Biochemist: The site on this PilZ domain-containing protein from Novosphingobium is mostly loop, with a little helix, and mixes greasy side chains with charges and exposed backbone. How does a nanobody cover the first without stranding the rest? Both chains are numbered sequentially, with no antibody scheme.

The target: MLVKRAAGHEGNSWGAAPRGPVITATYRRGVLRAKVSVSELTCRSARIDSMDAVKPGMLVWITLPGLEARPATVDWTSGFTAGLSFEAPLHPAILDAILDGRIGSVH

The starting nanobody: QVQLQESGGGLVQAGGSLRLSCTVSGRISSKHALGWFRQAAGKGREFVAAMGWSGGSTYHTDSVKGRFTISKDSAKNTMYLQMNSLKPEDTAVYYCAHTPLFYTTTEEKLYLNWGQGTQVTVSS

Backbone model:
């Protein structure tokens, strides 16, 4: 029998894997460059897992497959996980293509 | 606020040639791609050719390979479609379109900016 936690919350039990596809992206903060896992990607937000220690309010840059690097602001952190927001949102069709793994399939 | 304007359409006999132009106004990244699509009366819009704006990779759909050539003139900020050996089946409204992807793509929905189209009619 599954045990529900935190009545009224909009998510899985604490400790569950991120929902949806995980995308590898290039991450930059100042001179630090790394590959990170991106999950829960929306037009305006993303969840990243990285070894970099960031704080809310910091500016970082994320390069998603097939796109220019884009600036993002750290909204929250939890351990090695951070939530980011984009000022310039992704177009929904491009988001769908990224999530479906279709970016770069034509060459 | 990229704006695209096609020109060069018209009536031509089968076997003839035509060059379409797509003039780009506004700024686009040299890493983005542009393409040509066409729509025959009563049909969906179909991919014809695309190229990276830096002049890198090009791709043509099979039915036009060897007959159509996509190219650009960077000084004039203009993309071209040279159409040779035209057939009645090439009759359509031709559109140029722009995608912010760093790849050429045949997927119409990934092209976010479109011109108004230019009619090409190939008589038998």
């Amino acid at each position: 029998m599954l045990v529900k936690r935190a009545a009224g919350h909009e998510g899985n039990s604490w400790g569950a894997a991120p929902r949806g596809p995980v995308i590898t992206a290039t991450y930059r903060r100042g001179v630090l460059r790394a590959k990170v896992s991106v999950s829960e990607l929306t037009c305006r937000s993303a969840r990243i897992d990285s070894m970099d220690a960031v704080k809310p309010g910091m500016l970082v840059w994320i390069t998603l497959p097939g796109l220019e690097a884009r600036p993002a602001t750290v909204d929250w952190t939890s351990g090695f996980t951070a939530g980011l927001s984009f000022e310039a949102p992704l177009h929904p069709a491009i988001l769908d293509a990224i999530l479906d793994g279709r970016i770069g399939s034509v060459h | 606020q990229v704006q695209l304007q096609e020109s060069g359409g018209g009536l031509v006999q089968a076997g003839g040639s035509l060059r379409l132009s797509c003039t780009v106004s506004g700024r686009i990244s040299s890493k983005h791609a542009l393409g040509w699509f066409r729509q025959a009366a009563g049909k969906g819009r179909e991919f014809v050719a695309a190229m990276g704006w830096s002049g890198g990779s090009t791709y043509h759909t099979d039915s036009v390979k060897g007959r159509f050539t996509i190219s650009k003139d960077s000084a004039k900020n203009t993309m071209y479609l040279q159409m040779n050996s035209l057939k009645p089946e090439d009759t359509a409204v031709y559109y140029c379109a722009h995608t912010p992807l760093f790849y050429t793509t045949t997927e119409e929905k990934l092209y976010l900016n479109w011109g108004q189209g230019t009619q090409v009619t190939v008589s038998s």

Structural biologist: Chiefly through CDR3. Its P100, L101, L110 and L112 cover the target's L67, H91, A93, I94, A97 and I103, while F102 and Y103 lie against target loops. Binder E107 pairs with target R102, and H32 in CDR1 hydrogen-bonds to target E68. All structures and outcomes here are computed, not measured, and may be mistaken.

Biochemist: What happens with L101N/T105N?

Structural biologist: It scores far below the starting design, our baseline, and has no reliable pose. Binder L101 nestles among target L67, I94 and I103, where a polar amide is probably a poor substitute. T105 has no stable contact, though its mutation could contribute.

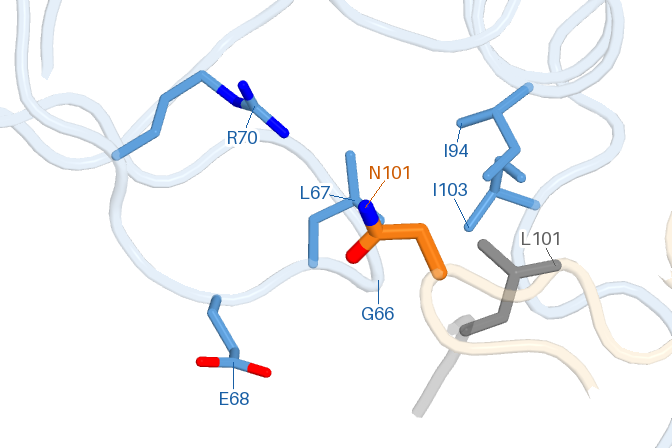
L101N overlaid on the baseline pose near target L67, I94 and I103, with the old side chain gray, the new one orange and target residues blue. The close-ups each come from a single predicted structure, whose polar contacts are dashed; only those that persist from model to model count as bonds in the text.

Biochemist: And L101N/K109W?

Structural biologist: This is predicted to destabilize the complex greatly, again leaving the pose uncertain. Tryptophan removes a positive charge close to target R102, but any relief fails to rescue the candidate. The shared L101N is the likelier culprit.

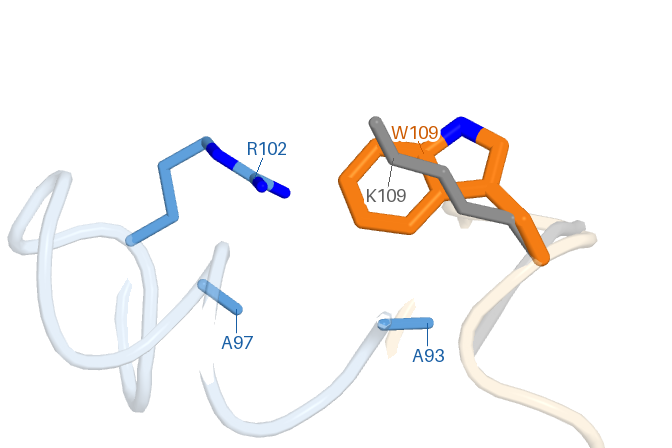
K109W overlaid on the baseline pose beside target A93, A97 and R102.

Biochemist: How about Y103E/L110I?

Structural biologist: It is expected to reduce affinity, and no dependable placement emerges. Binder Y103 rests on target G66, I103, G104 and H107, where a charge may be costly to bury. Isoleucine also changes the shape that L110 presents to the target's helical A93, I94 and A97. Either could be responsible.

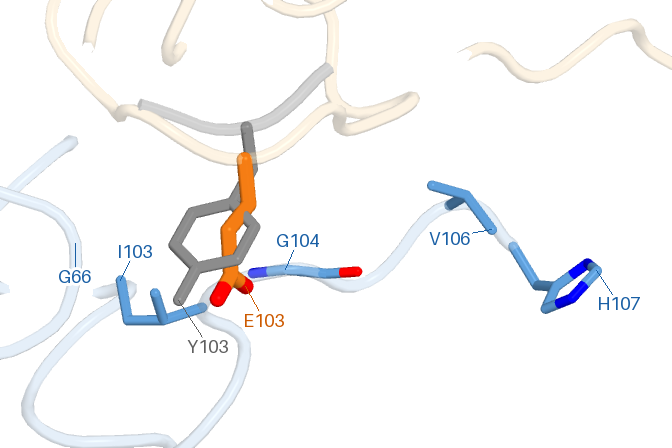
Y103E near target G66, I103, G104 and H107.

Biochemist: What of Y103H/E107Y?

Structural biologist: That candidate scores below the baseline, with its position unresolved. Histidine offers a smaller, more polar ring, and tyrosine cannot replace the salt bridge from binder E107 to target R102. Their effects can't be separated.

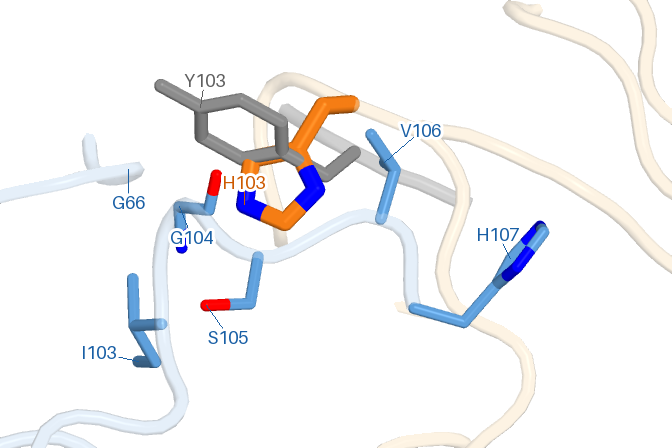
Y103H near target G66, I103, G104 and H107.

Biochemist: And H32N/F102L?

Structural biologist: It is predicted to be beneficial and becomes the baseline. Binder L102 keeps phenylalanine's backbone hydrogen bond to target G66 and its packing against G66, L67 and E68, so a ring seems unnecessary. N32 only grazes target E68, whose hydrogen bond now comes from binder S29. Neither mutation can take sole credit.

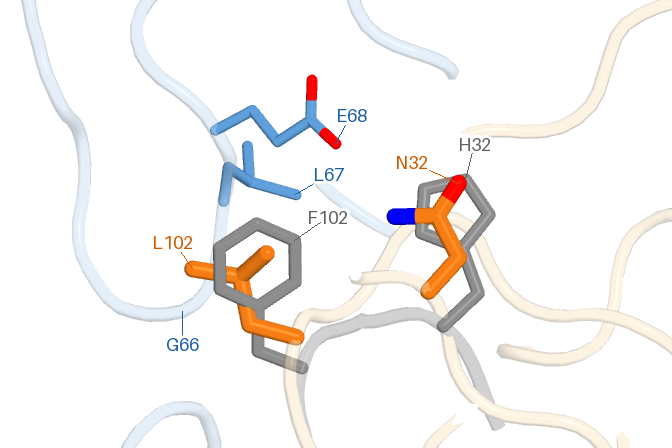
F102L and H32N with target G66, L67 and E68.

Biochemist: From there, what does T104I/K109E do?

Structural biologist: It is predicted to be neutral, so the baseline stays. Binder I104 packs against target V106, where threonine only brushed S105 and H107. E109 forms a salt bridge with target R102, but binder E107 stops packing against that arginine. The gains and the loss may cancel.

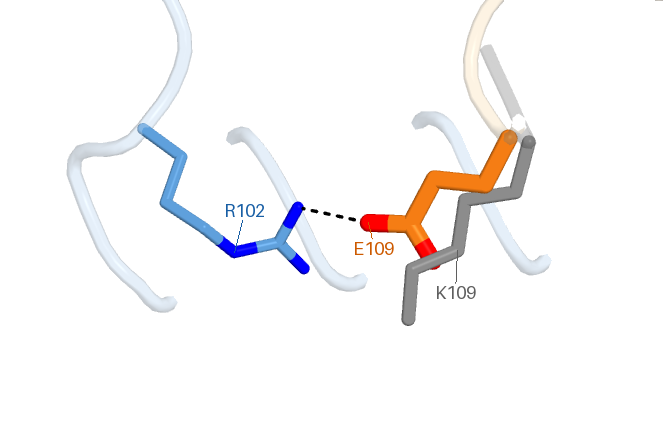
K109E beside target R102.

Biochemist: And Y103P/K109E?

Structural biologist: It scores far below the baseline, without a trustworthy pose. Proline gives up the tyrosine's packing and the hydrogen bond it makes in this baseline to the backbone of target G104. It also restricts the loop's shape, which may not suit these neighbours.

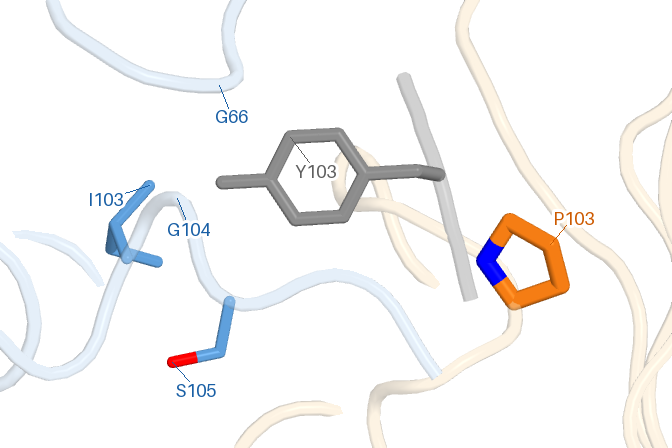
Y103P overlaid on the baseline pose near target G66, I103 and G104.

Biochemist: What about T99S/Y103P?

Structural biologist: This is predicted to be strongly deleterious, and the docking is again uncertain. Binder T99 has no persistent target contact, but its methyl group might support CDR3. Losing the tyrosine without compensation could also explain it.

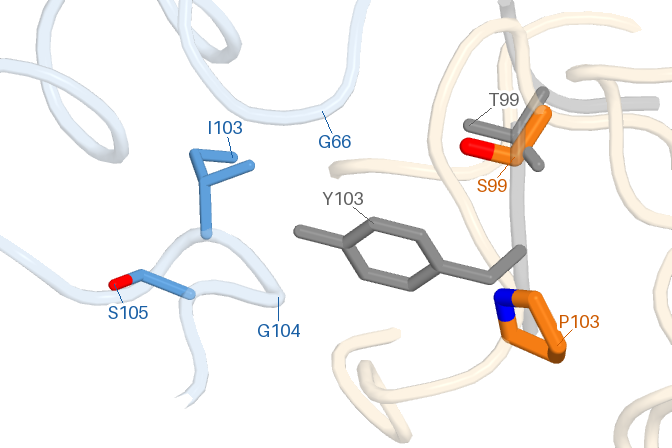
Y103P and T99S with target G66, I103 and G104.

Biochemist: How does L102G/Y103F fare?

Structural biologist: It is expected to reduce affinity. Binder G102 retains the backbone bond to target G66 but loses leucine's packing, and glycine may loosen the loop. F103 keeps the ring contacts and reaches target V106, but loses the hydrogen bond to G104. Added contact between binder L101 and target L67 doesn't compensate.

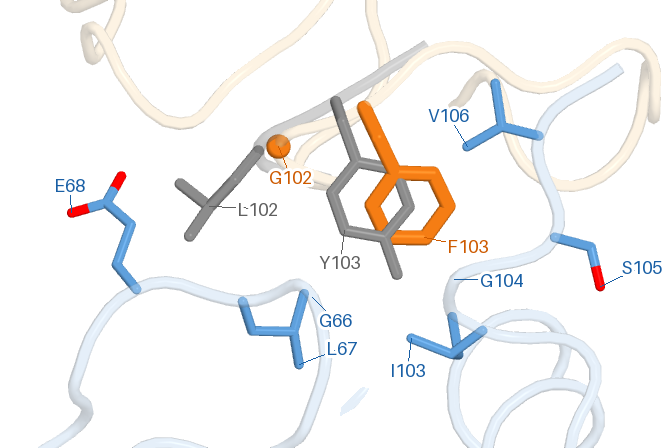
Y103F and L102G with target G66, L67, E68, I103, G104 and V106.

Biochemist: And Y103F/T104I?

Structural biologist: It scores about level with the baseline, which stays. Binder F103 still covers target G66, I103 and G104, while I104 skims S105 and V106. Binder L101 and L112 gain packing on target L67 and I94 respectively, and E107 loses its packing on R102. The tyrosine hydroxyl looks dispensable here, which casts suspicion on L102G in the previous candidate.

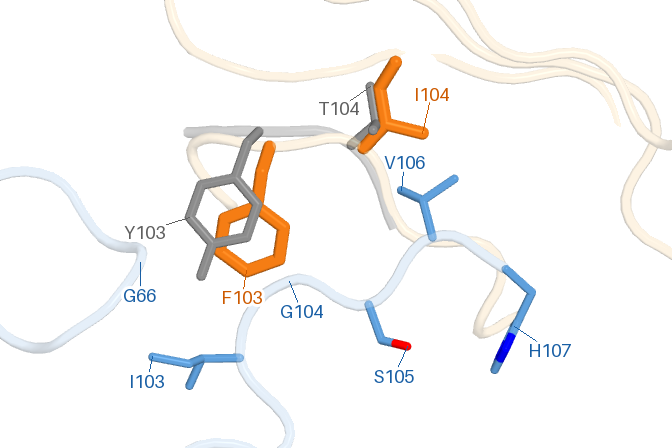
Y103F and T104I with target G66, I103, G104, S105 and V106.

Biochemist: What does T106I/L110M give?

Structural biologist: It is predicted to destabilize the complex substantially. Binder M110 reaches target A93 and A97 but misses I94, so branched leucine may fit this helix better. E107 also loses its packing on target R102. Binder residue 106 makes no lasting contact either way, but could affect the loop.

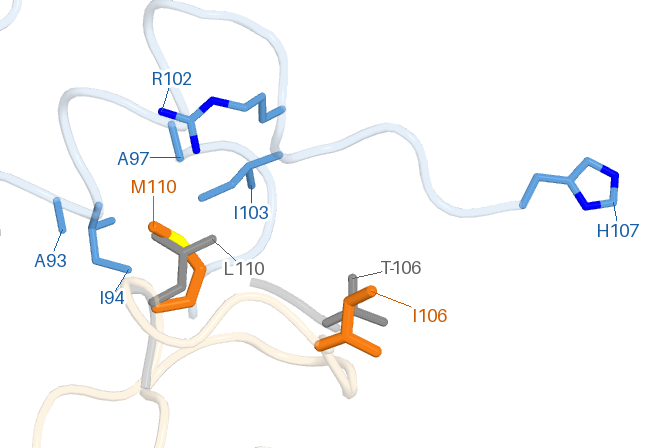
L110M and T106I with target A93, I94, A97 and R102.

Biochemist: And Y103P/T104I?

Structural biologist: It scores far above the baseline and replaces it. Binder P103 packs only against target G104, and I104 lightly touches G104, S105 and V106. The contacts shift around them: binder P100 and L101 gain packing on target L67, and T106 on V106, while L102 loses its packing but keeps its backbone bond.

Y103P fares badly with other partners, and T104I appears in neutral candidates, so the benefit seems to belong to the pair. Perhaps rigid proline next to isoleucine sets a loop shape that seats the neighbouring residues better.

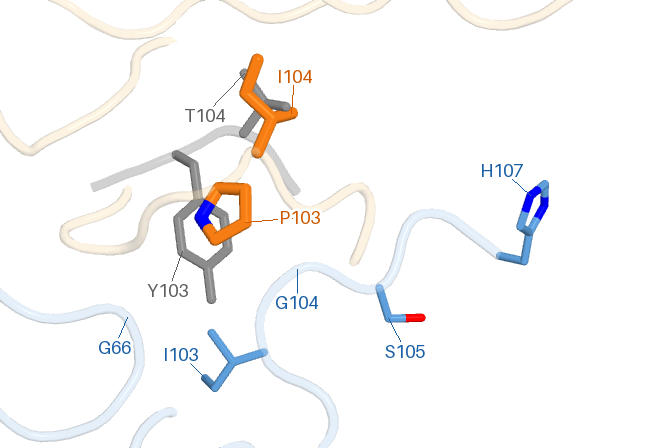
Y103P and T104I with target G66, I103, G104 and S105.

Biochemist: On that baseline, what does P103Q/K109Q do?

Structural biologist: It is predicted to be deleterious. Binder Q103 makes only glancing contact with target R102, I103 and G104, though Q109 now packs against A93. Binder L102 regains its packing, but K31 loses packing on target E68, P100 on L67, and L101 on G66. That suggests the proline helps hold the new arrangement.

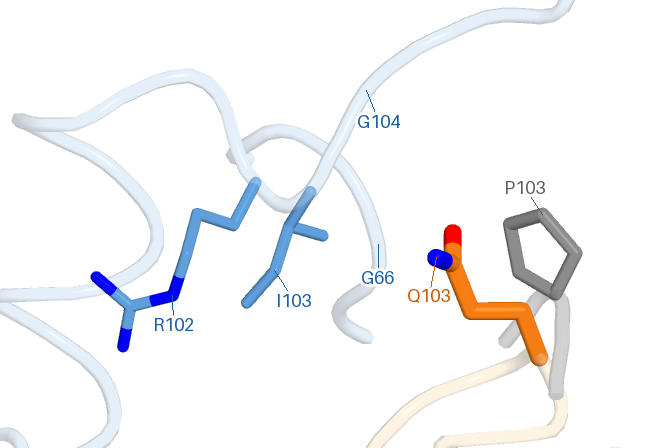
P103Q near target R102, I103 and G104.

Biochemist: And P103F/E107P?

Structural biologist: This is expected to reduce affinity sharply, and no pose is convincing. It removes both the proline against target G104 and the salt bridge to R102, while constraining the backbone at a new place. Any of these could matter.

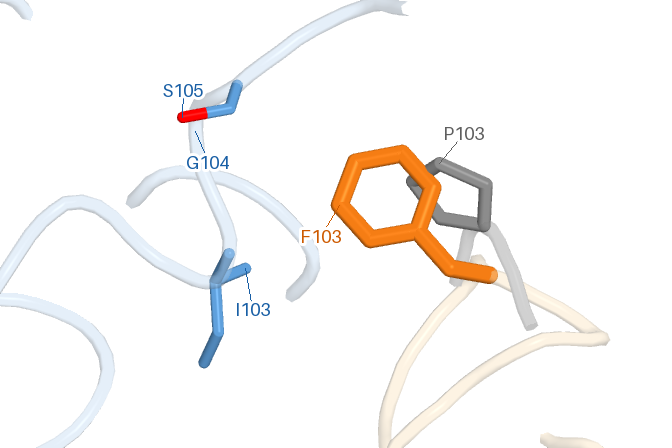
P103F near target I103, G104 and S105.

Biochemist: What about S29H/L110P?

Structural biologist: It scores far below the baseline and has no settled pose. Binder S29 loses the hydroxyl available to target E68, and proline probably cannot cover A93, I94 and A97 as L110 does. The blame can't be divided.

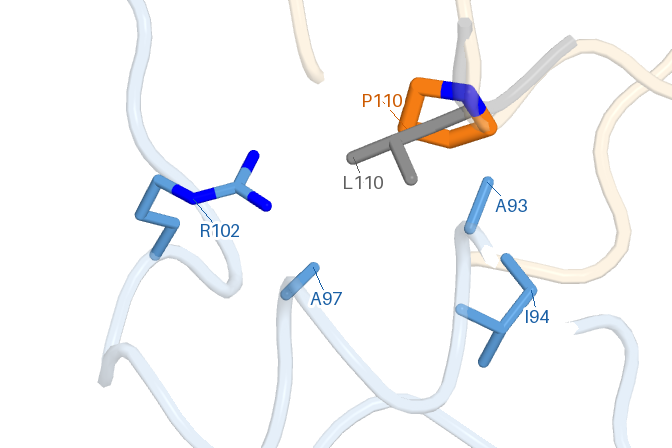
L110P overlaid on the baseline pose beside target A93, I94 and A97.

Biochemist: And L101D/P103Q?

Structural biologist: It is predicted to destabilize the complex severely, with no credible placement. Aspartate would bring a charge among target L67, I94 and I103, plausibly repeating the trouble with asparagine. Losing binder P103 may add to the cost.

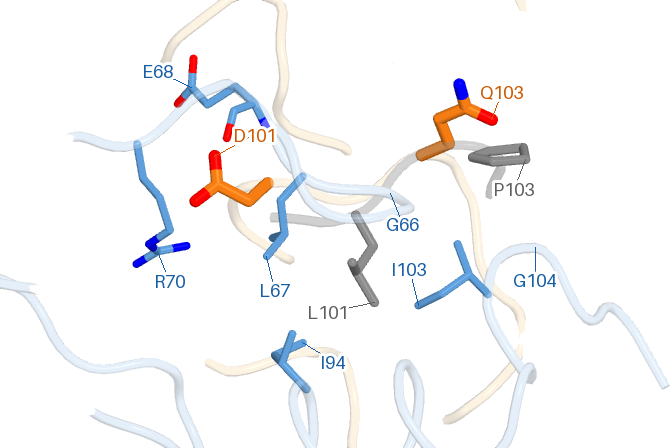
L101D and P103Q overlaid on the baseline pose near target L67, I94, I103 and G104.

Biochemist: How does T99S/P103F come out?

Structural biologist: It is predicted to be highly deleterious. Binder F103 covers target G66, I103 and G104, and L102 packs again, yet K31, P100 and L101 lose the same contacts as with glutamine. Loop shape may matter more than ring area, although S99, which has no steady contact, could contribute.

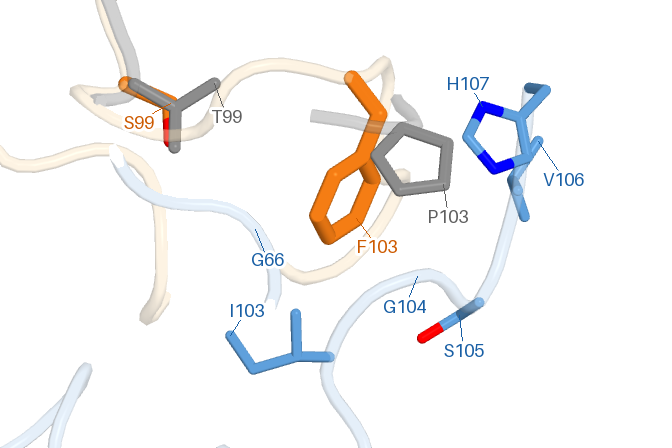
P103F and T99S with target G66, I103 and G104.

Biochemist: And T99S/P103G?

Structural biologist: It scores far below the baseline. Neither new residue keeps a target contact. Binder Y59 gains packing on target H107, and L102 on G66 and L67, but those same K31, P100 and L101 contacts disappear. Flexible glycine presumably cannot hold the loop as proline does, though T99S again clouds the comparison.

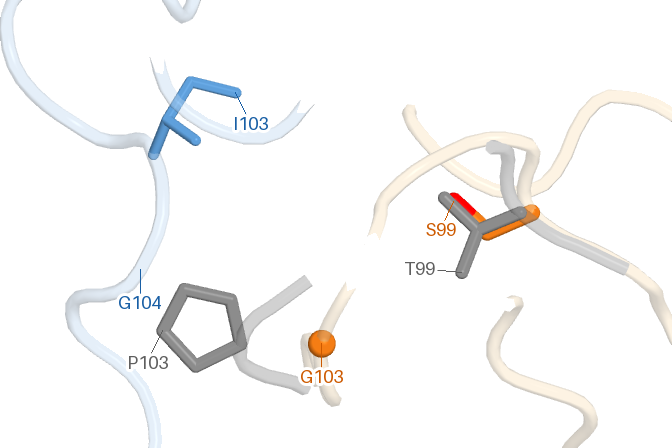
P103G and T99S with target I103 and G104.

Biochemist: Which design is best overall?

Structural biologist: The one carrying H32N/F102L/Y103P/T104I. It scores far above the starting design, and its interface is predicted with confidence.

Its sequence: QVQLQESGGGLVQAGGSLRLSCTVSGRISSKNALGWFRQAAGKGREFVAAMGWSGGSTYHTDSVKGRFTISKDSAKNTMYLQMNSLKPEDTAVYYCAHTPLLPITTEEKLYLNWGQGTQVTVSS

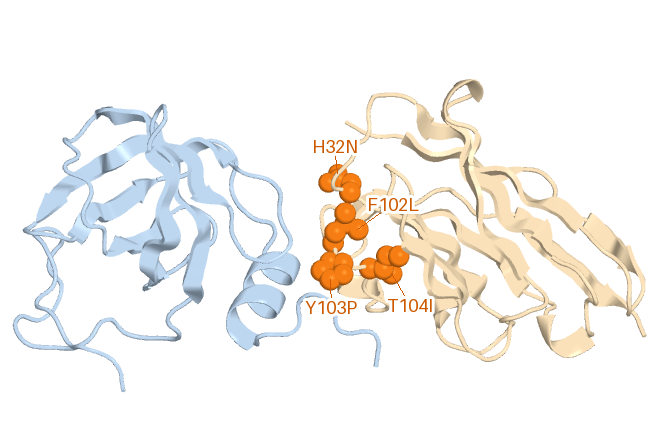
The final complex, with the target pale blue, the binder pale orange and side chains that differ from the start as orange spheres.

Biochemist: So what does this target want from a binder?

Structural biologist: The predictions favor a hydrophobic CDR3 core: P100 and L101 against target L67 and I94, with L101 also reaching I103, L110 over A93, I94 and A97, and L112 against H91 and I94. Around it they favor a backbone hydrogen bond from binder L102 to target G66, an acid at binder 107 for target R102, and a hydrogen-bond donor such as S29 for target E68. Beside target G104, they favor P103 together with I104.

They argue against polar or charged residues at binder 101, glycine at 102, replacing L110, and removing P103 once I104 accompanies it. Because the mutations come in pairs, each of those warnings is an inference, and extra contacts alone do not guarantee a better prediction.